Side-chain replacements in a minibinder against a PIN family toxin

The target is the PIN family toxin component of a toxin-antitoxin system from an Omnitrophica bacterium.

Target sequence: MKIILDTNVLVSGIFFRSGPPGKIVIAFIEDKIELIITPNILTEYIDVIKRLQHNFPDVNIDQFLNKLLRYSNIHIPNELPFPICRDPKDDKFIACAITSKTKIIVSGDKDLIDISGYHRIEVLKPTQFVSRYLN

Starting binder sequence: SEAERRRETRRAIRRIKRIIRLTVAEEGKRKAQAALDVFLLPLPYATDADMAELRRFAREVLG

Computed backbone of the complex, before any changes:
Amino acid sequence: MKIILDTNVLVSGIFFRSGPPGKIVIAFIEDKIELIITPNILTEYIDVIKRLQHNFPDVNIDQFLNKLLRYSNIHIPNELPFPICRDPKDDKFIACAITSKTKIIVSGDKDLIDISGYHRIEVLKPTQFVSRYLN
Amino acid sequence: SEAERRRETRRAIRRIKRIIRLTVAEEGKRKAQAALDVFLLPLPYATDADMAELRRFAREVLG
Repeated sequence: MKIILDTNVLVSGIFFRSGPPGKIVIAFIEDKIELIITPNILTEYIDVIKRLQHNFPDVNIDQFLNKLLRYSNIHIPNELPFPICRDPKDDKFIACAITSKTKIIVSGDKDLIDISGYHRIEVLKPTQFVSRYLN
Repeated sequence: SEAERRRETRRAIRRIKRIIRLTVAEEGKRKAQAALDVFLLPLPYATDADMAELRRFAREVLG
């Protein structure tokens, strides 16, 4: 199953491990889901991980990075015809979904949730995704 | 097995190169360097020759 993961959900799942974001990261590690990325999503992931790793020296991110390197699908996004989200930085997740024909974005961000339905893209909170797809 | 670990390492190196070239094109060399640094961490079975190959690659595309 292909999904796009908002950076905050990814980071929460890696570094804090409790609750639904943690279950989503574990599902990726266990090959139950496939993460779809673009170069600008990837660089955002890397930037945030590098900043937070200093605060969590006991967290071993190597298993996640190995999976990300080997099993994520990277796409070059088409430009959107116009800004969609209130925060334009979030448009990269929409562009990724359209380009890759991925229908699910997982995010707790209200600005992304508010565009749910655009091009049949469904934006789910982590709790909603886990309840519906990961039990 | 050693043969399976070797195949997996070579596949990972090819993916690193592809991802880094795409990231240079889309995001620029500075962000691509940051990504390369992170992806080198999970290569436990890379040989000295593999690492020399990646260093040469980095010089070619990241200068």

All structures and outcomes here are computed predictions, with no affinity measurement behind them.

1. The first trial combines E26Q in the binder's first helix with F39L in its second, and the pair ranks better than the starting design. Glutamine lies against target P39 as glutamate does, but without the charge. At binder position 39, phenylalanine reaches target L42 and L69, whereas the smaller leucine keeps only L69. An aliphatic side chain may fit this nonpolar patch more comfortably, but no new contact explains the gain, and neither replacement can be credited alone. The double variant becomes the incumbent, the design on which the next trial is built and against which it is judged.

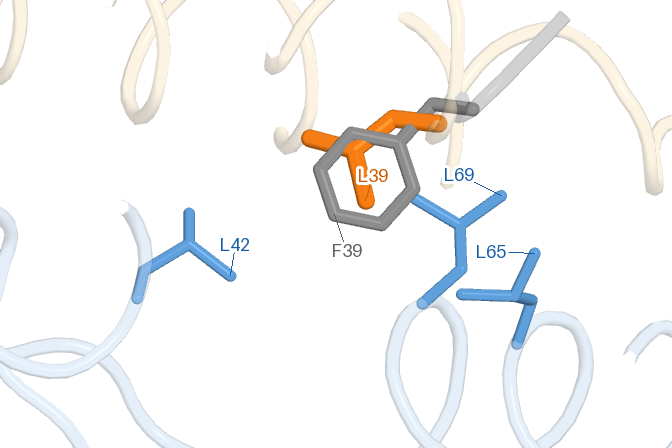
Binder F39L beside target L42, L65 and L69, with the old side chain in gray, the new one in orange and target residues in blue. Throughout, dashed lines are the polar contacts of just the one model drawn; the text goes by what most predictions agree on, which may be fewer bonds.

2. P42G, in the second helix, is expected to enhance affinity greatly. The proline ring rests against target L65 and N66; glycine gives up that packing and forms a backbone hydrogen bond to N66. Removing the ring frees the backbone amide and loosens the local geometry, which may let the main chain approach its polar partner. G42 is carried forward.

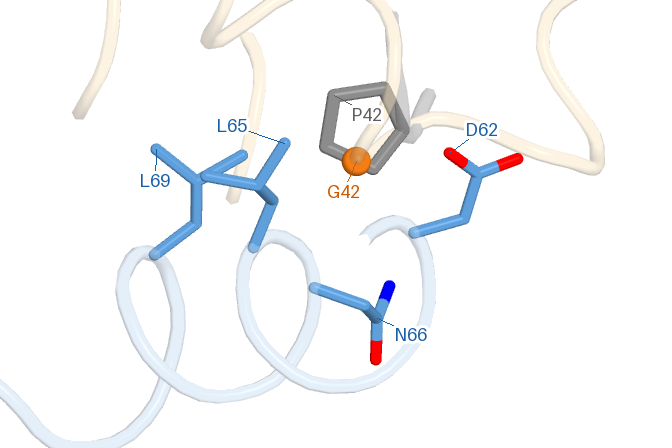
Binder P42G with target D62, L65, N66 and L69.

3. Together, I16M and L22R in the first helix rank far worse. In the incumbent, binder I16 touches target L69, and binder L22 covers target I74 and I76. The variant cannot be placed reliably on the target, so its contacts are unknown. A charged arginine is plausibly a poor partner for two isoleucines, although the more flexible methionine may also contribute. Neither replacement is kept.

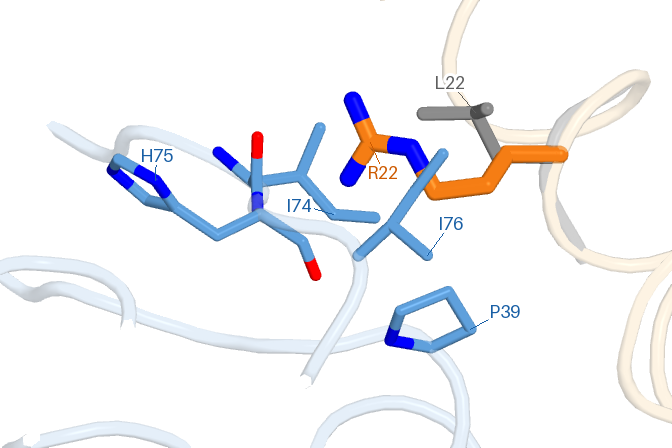
Binder L22R, with the variant laid onto the incumbent's pose, near target P39, I74, H75 and I76.

4. Pairing E27R in the first helix with L41I in the second is expected to reduce affinity sharply. Arginine preserves the glutamate's contacts with target P39, N40 and T43, including a hydrogen bond to T43. Isoleucine retains the leucine's contact with target L65 and adds I61 and D62, and the first helix gains some packing elsewhere. These contacts do not explain the loss. Charge reversal or a beta-branched residue within a helix could be responsible, and the incumbent stands.

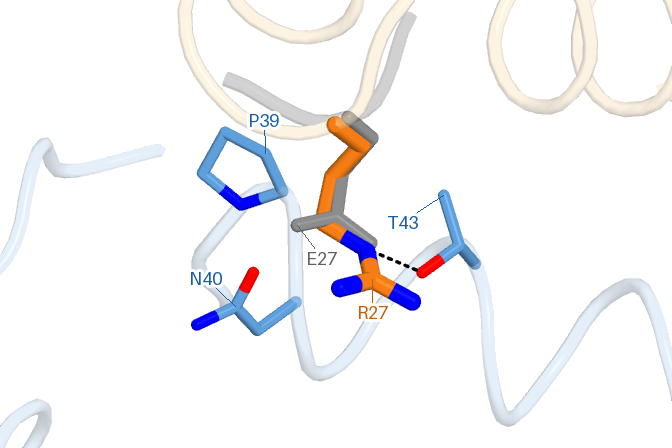
Binder E27R with target P39, N40 and T43.

5. With A35I in the second helix, the design ranks worse. Alanine only grazes target I46, while isoleucine presses against target L42, T43 and I46. Meanwhile, binder E27 loses both its packing and its hydrogen bond with T43. The added bulk seems to win nonpolar contact at the expense of a more useful polar one, and A35 stays.

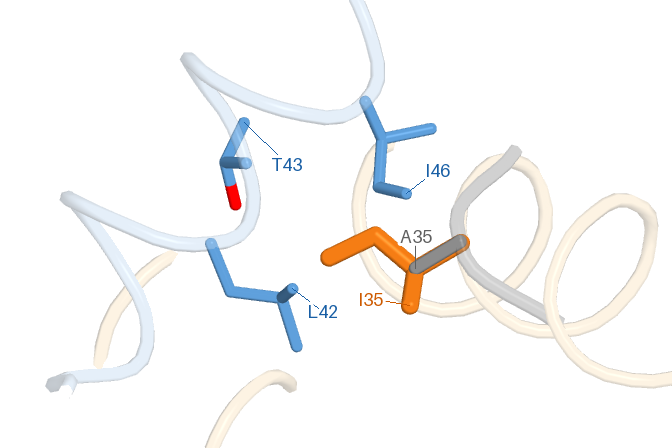
Binder A35I with target L42, T43 and I46.

6. The first-helix replacement I19Y ranks far worse than the incumbent. Isoleucine meets I74 on a target strand, a pairing of two compact aliphatic groups. The tyrosine variant yields no dependable model of the complex, so it is only an inference that the long ring and its hydroxyl cannot be accommodated here. I19 is retained.

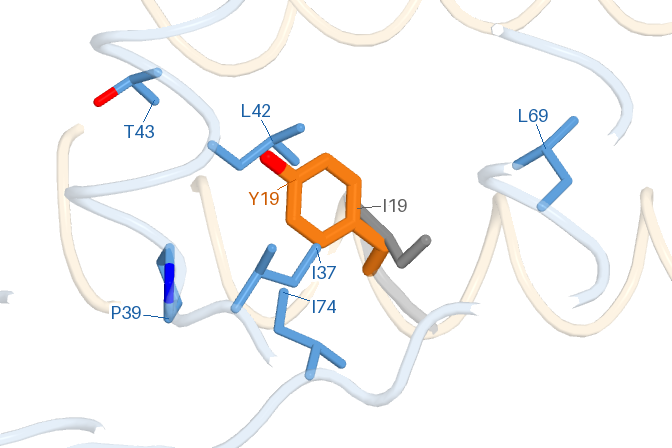
Binder I19Y, with the variant laid onto the incumbent's pose, among target I37, P39, L42, T43, L69 and I74.

7. R15N, also in the first helix, is expected to enhance affinity. Both arginine and asparagine form a hydrogen bond to the backbone of target L69, so the contact itself does not distinguish them. The short, neutral amide may make that bond at a lower cost in side-chain freedom, while also removing a positive charge from the neighborhood of target R70. N15 joins the incumbent.

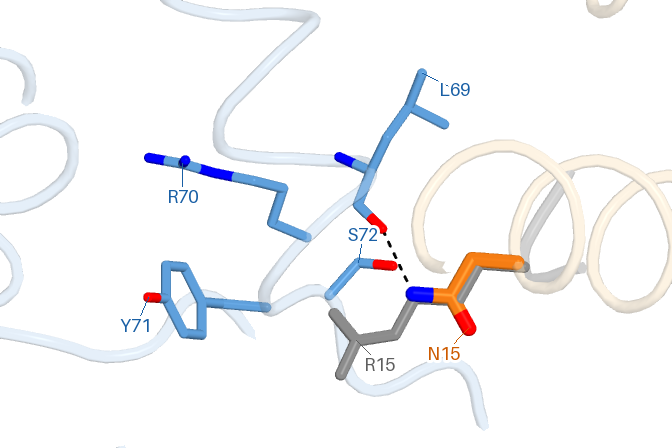
Binder R15N with target L69, R70, Y71 and S72.

8. For G42H in the second helix, the ranking is far worse. Histidine contacts target I61, D62 and L65 and forms a hydrogen bond to D62, but glycine's backbone bond to N66 is gone. Binder V38 and L41 also part from target L65, and binder L43 from target L69. The side chain appears to prop this segment away from its nonpolar partners. Glycine remains.

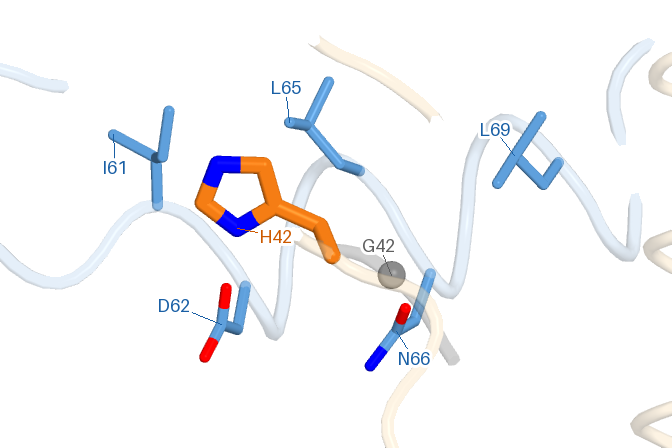
Binder G42H with target I61, D62, L65, N66 and L69.

9. A35Y in the second helix is expected to reduce affinity substantially. In place of alanine's marginal contact with target I46, tyrosine lies against target P39, N40 and T43, and the binder shifts. New contacts appear, including binder I19 with target P39 and a hydrogen bond from binder N15 to the backbone of target Y71. However, binder Q26 and E27 lose P39, and binder L22 loses target I74. As with isoleucine, bulk here seems to displace other residues from their partners. The incumbent is unchanged.

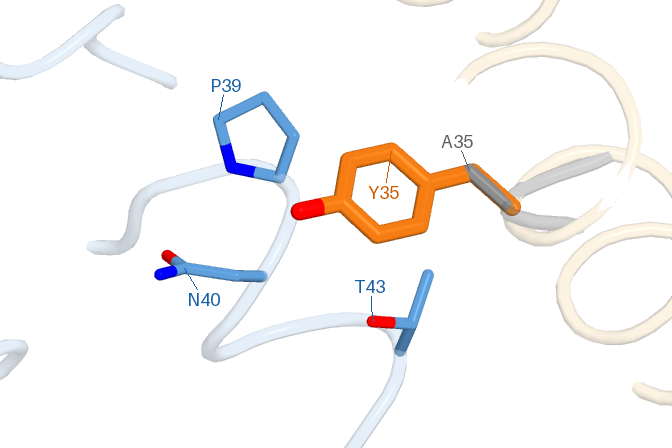
Binder A35Y, with the old binder laid onto the new pose, beside target P39, N40 and T43.

10. N15R and L39F restore a starting residue in each of the first two helices, and the result ranks far worse. In the incumbent both positions engage target L69, N15 through a hydrogen bond to its backbone and L39 through packing. The variant's placement is too uncertain to compare contacts. The direction agrees with trial 7, but the share due to phenylalanine is not isolated. N15 and L39 both stay.

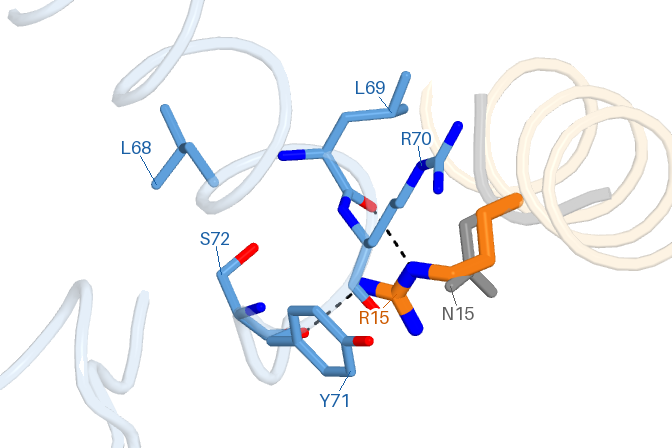
Binder N15R with target L68, L69, R70, Y71 and S72.

11. G42F in the second helix is expected to reduce affinity by a wide margin. Phenylalanine meets target I61, D62 and L65, as histidine does, and likewise lacks the backbone bond to N66. Despite some new packing along the first helix, binder V38 loses target L65 and binder E27 loses target T43. A similar result from polar and nonpolar rings suggests that size is the difficulty, and G42 is kept.

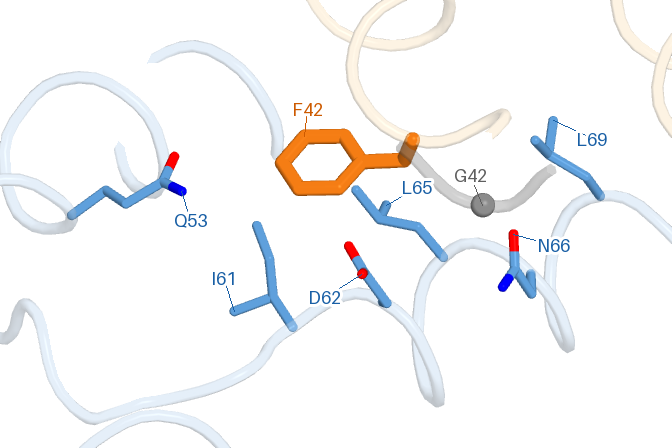
Binder G42F with target Q53, I61, D62, L65, N66 and L69.

12. A trial of E27H in the first helix with A35W in the second ranks far worse. It replaces both the glutamate bonded to target T43 and the small residue beside target I46, and no trustworthy bound arrangement emerges. Crowding by tryptophan would fit the other results at binder position 35, but the histidine's effect cannot be separated from it. Both are dropped.

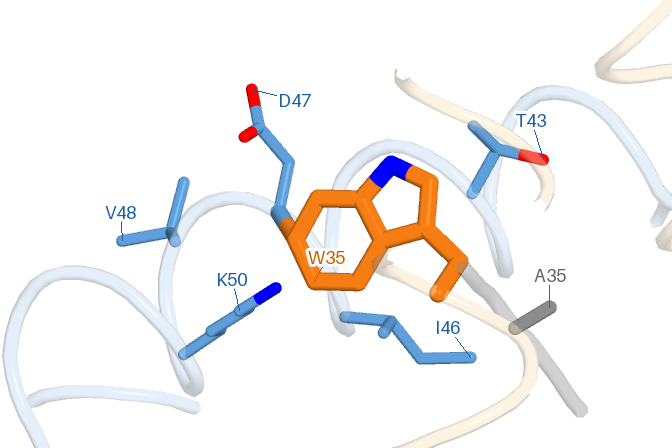
Binder A35W with target T43, I46, D47, V48 and K50.

13. A12L in the first helix leaves the ranking essentially unchanged. Alanine touches target L69, and leucine extends that contact to R70, while binder L22 slips off target I74. The gain and loss may offset each other. This position appears to have room for a larger side chain without profiting from it, and the incumbent keeps A12.

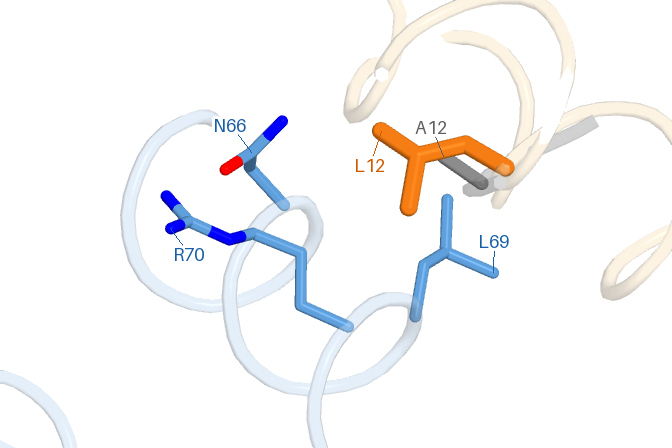
Binder A12L with target N66, L69 and R70.

14. E27A, alone in the first helix, is expected to reduce affinity strongly. Glutamate spans target P39, N40 and T43 and forms a hydrogen bond to T43, whereas alanine scarcely reaches that threonine. A new salt bridge between binder K31 and target D47 evidently does not compensate. This single replacement points to the glutamate side chain as an important part of the interface, and E27 stays.

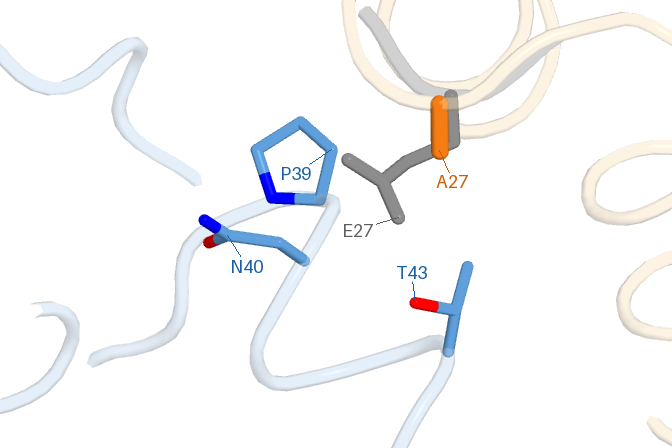
Binder E27A with target P39, N40 and T43.

15. At the same position, E27N ranks far worse than the incumbent. Asparagine still touches target T43, but its hydrogen bond goes to N40 and the contact with P39 disappears. Binder K31 again pairs with target D47, while binder L43 loses target L69. Polarity alone seems insufficient; glutamate's reach, its charge or both probably matter. The replacement is not adopted.

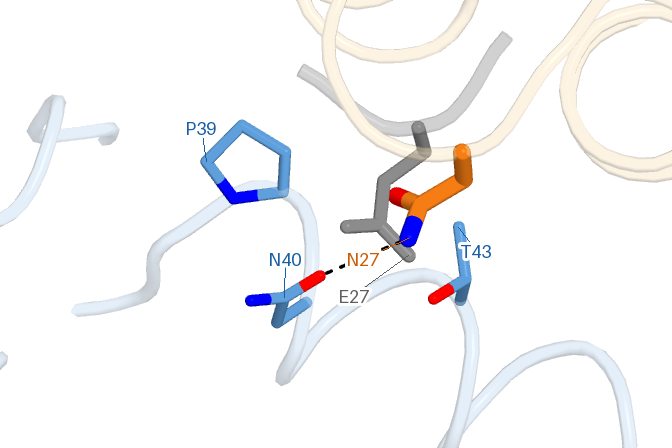
Binder E27N with target P39, N40 and T43.

16. Combining L22I in the first helix with V38K in the second is expected to reduce affinity markedly. Isoleucine keeps the leucine's contact with target I76 but loses I74. Valine nestles among target I46, K50 and L65, whereas lysine turns to T43 and forms a salt bridge with D47. The binder shifts, gaining some first-helix contacts but drawing Q26 and E27 off target P39 and E27 off target N40. The ion pair seems a poor exchange for the lost packing, though neither replacement is tested alone. The incumbent holds.

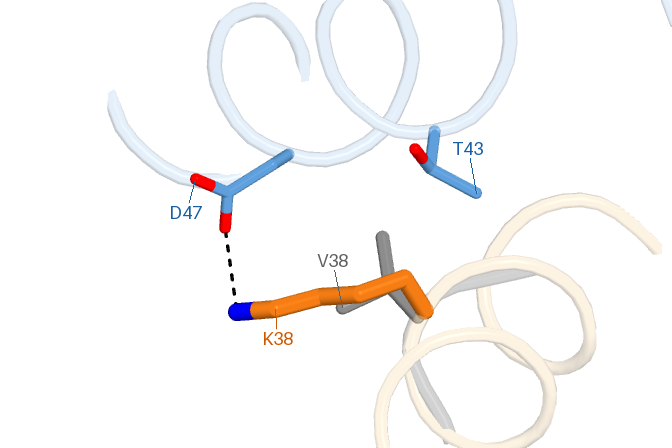
Binder V38K, with the old binder laid onto the new pose, beside target T43 and D47.

The best design overall is the incumbent from trial 7, carrying R15N, E26Q, F39L and P42G. It ranks far better than the start, and its interface is predicted with confidence.

Final binder sequence: SEAERRRETRRAIRNIKRIIRLTVAQEGKRKAQAALDVLLLGLPYATDADMAELRRFAREVLG

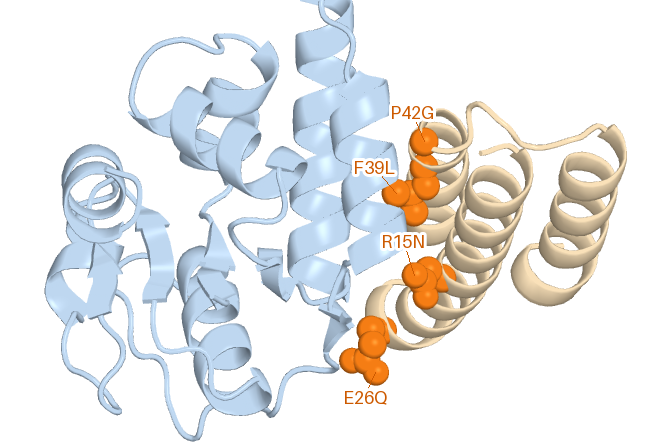
The final complex, with the target in pale blue, the binder in pale orange and the side chains that differ from the start as orange spheres.

Against this target, the predictions favor aliphatic side chains over the nonpolar surface. Binder A12, I16, L39 and L43 surround target L69; binder I19 and L22 cover target I74, with L22 also reaching I76; and binder V38 and L41 meet target L65. Among these, I19 has direct support from a single replacement and position 12 tolerates leucine, while the rest are inferred from paired replacements or contacts alone.

The favored polar residues are asparagine at binder position 15, bonded to the backbone of target L69, and glutamate at 27, bonded to target T43, with Q26 alongside on target P39. Two binder positions do best when small: alanine at 35, and glycine at 42, whose backbone bonds to target N66. The predictions disfavor bulk at either site, proline at 42, tyrosine at 19 and shorter side chains at 27, and, less certainly, positive charge at 22, 27 or 38. An added contact or salt bridge is not expected to help when it pulls neighboring residues away from their partners.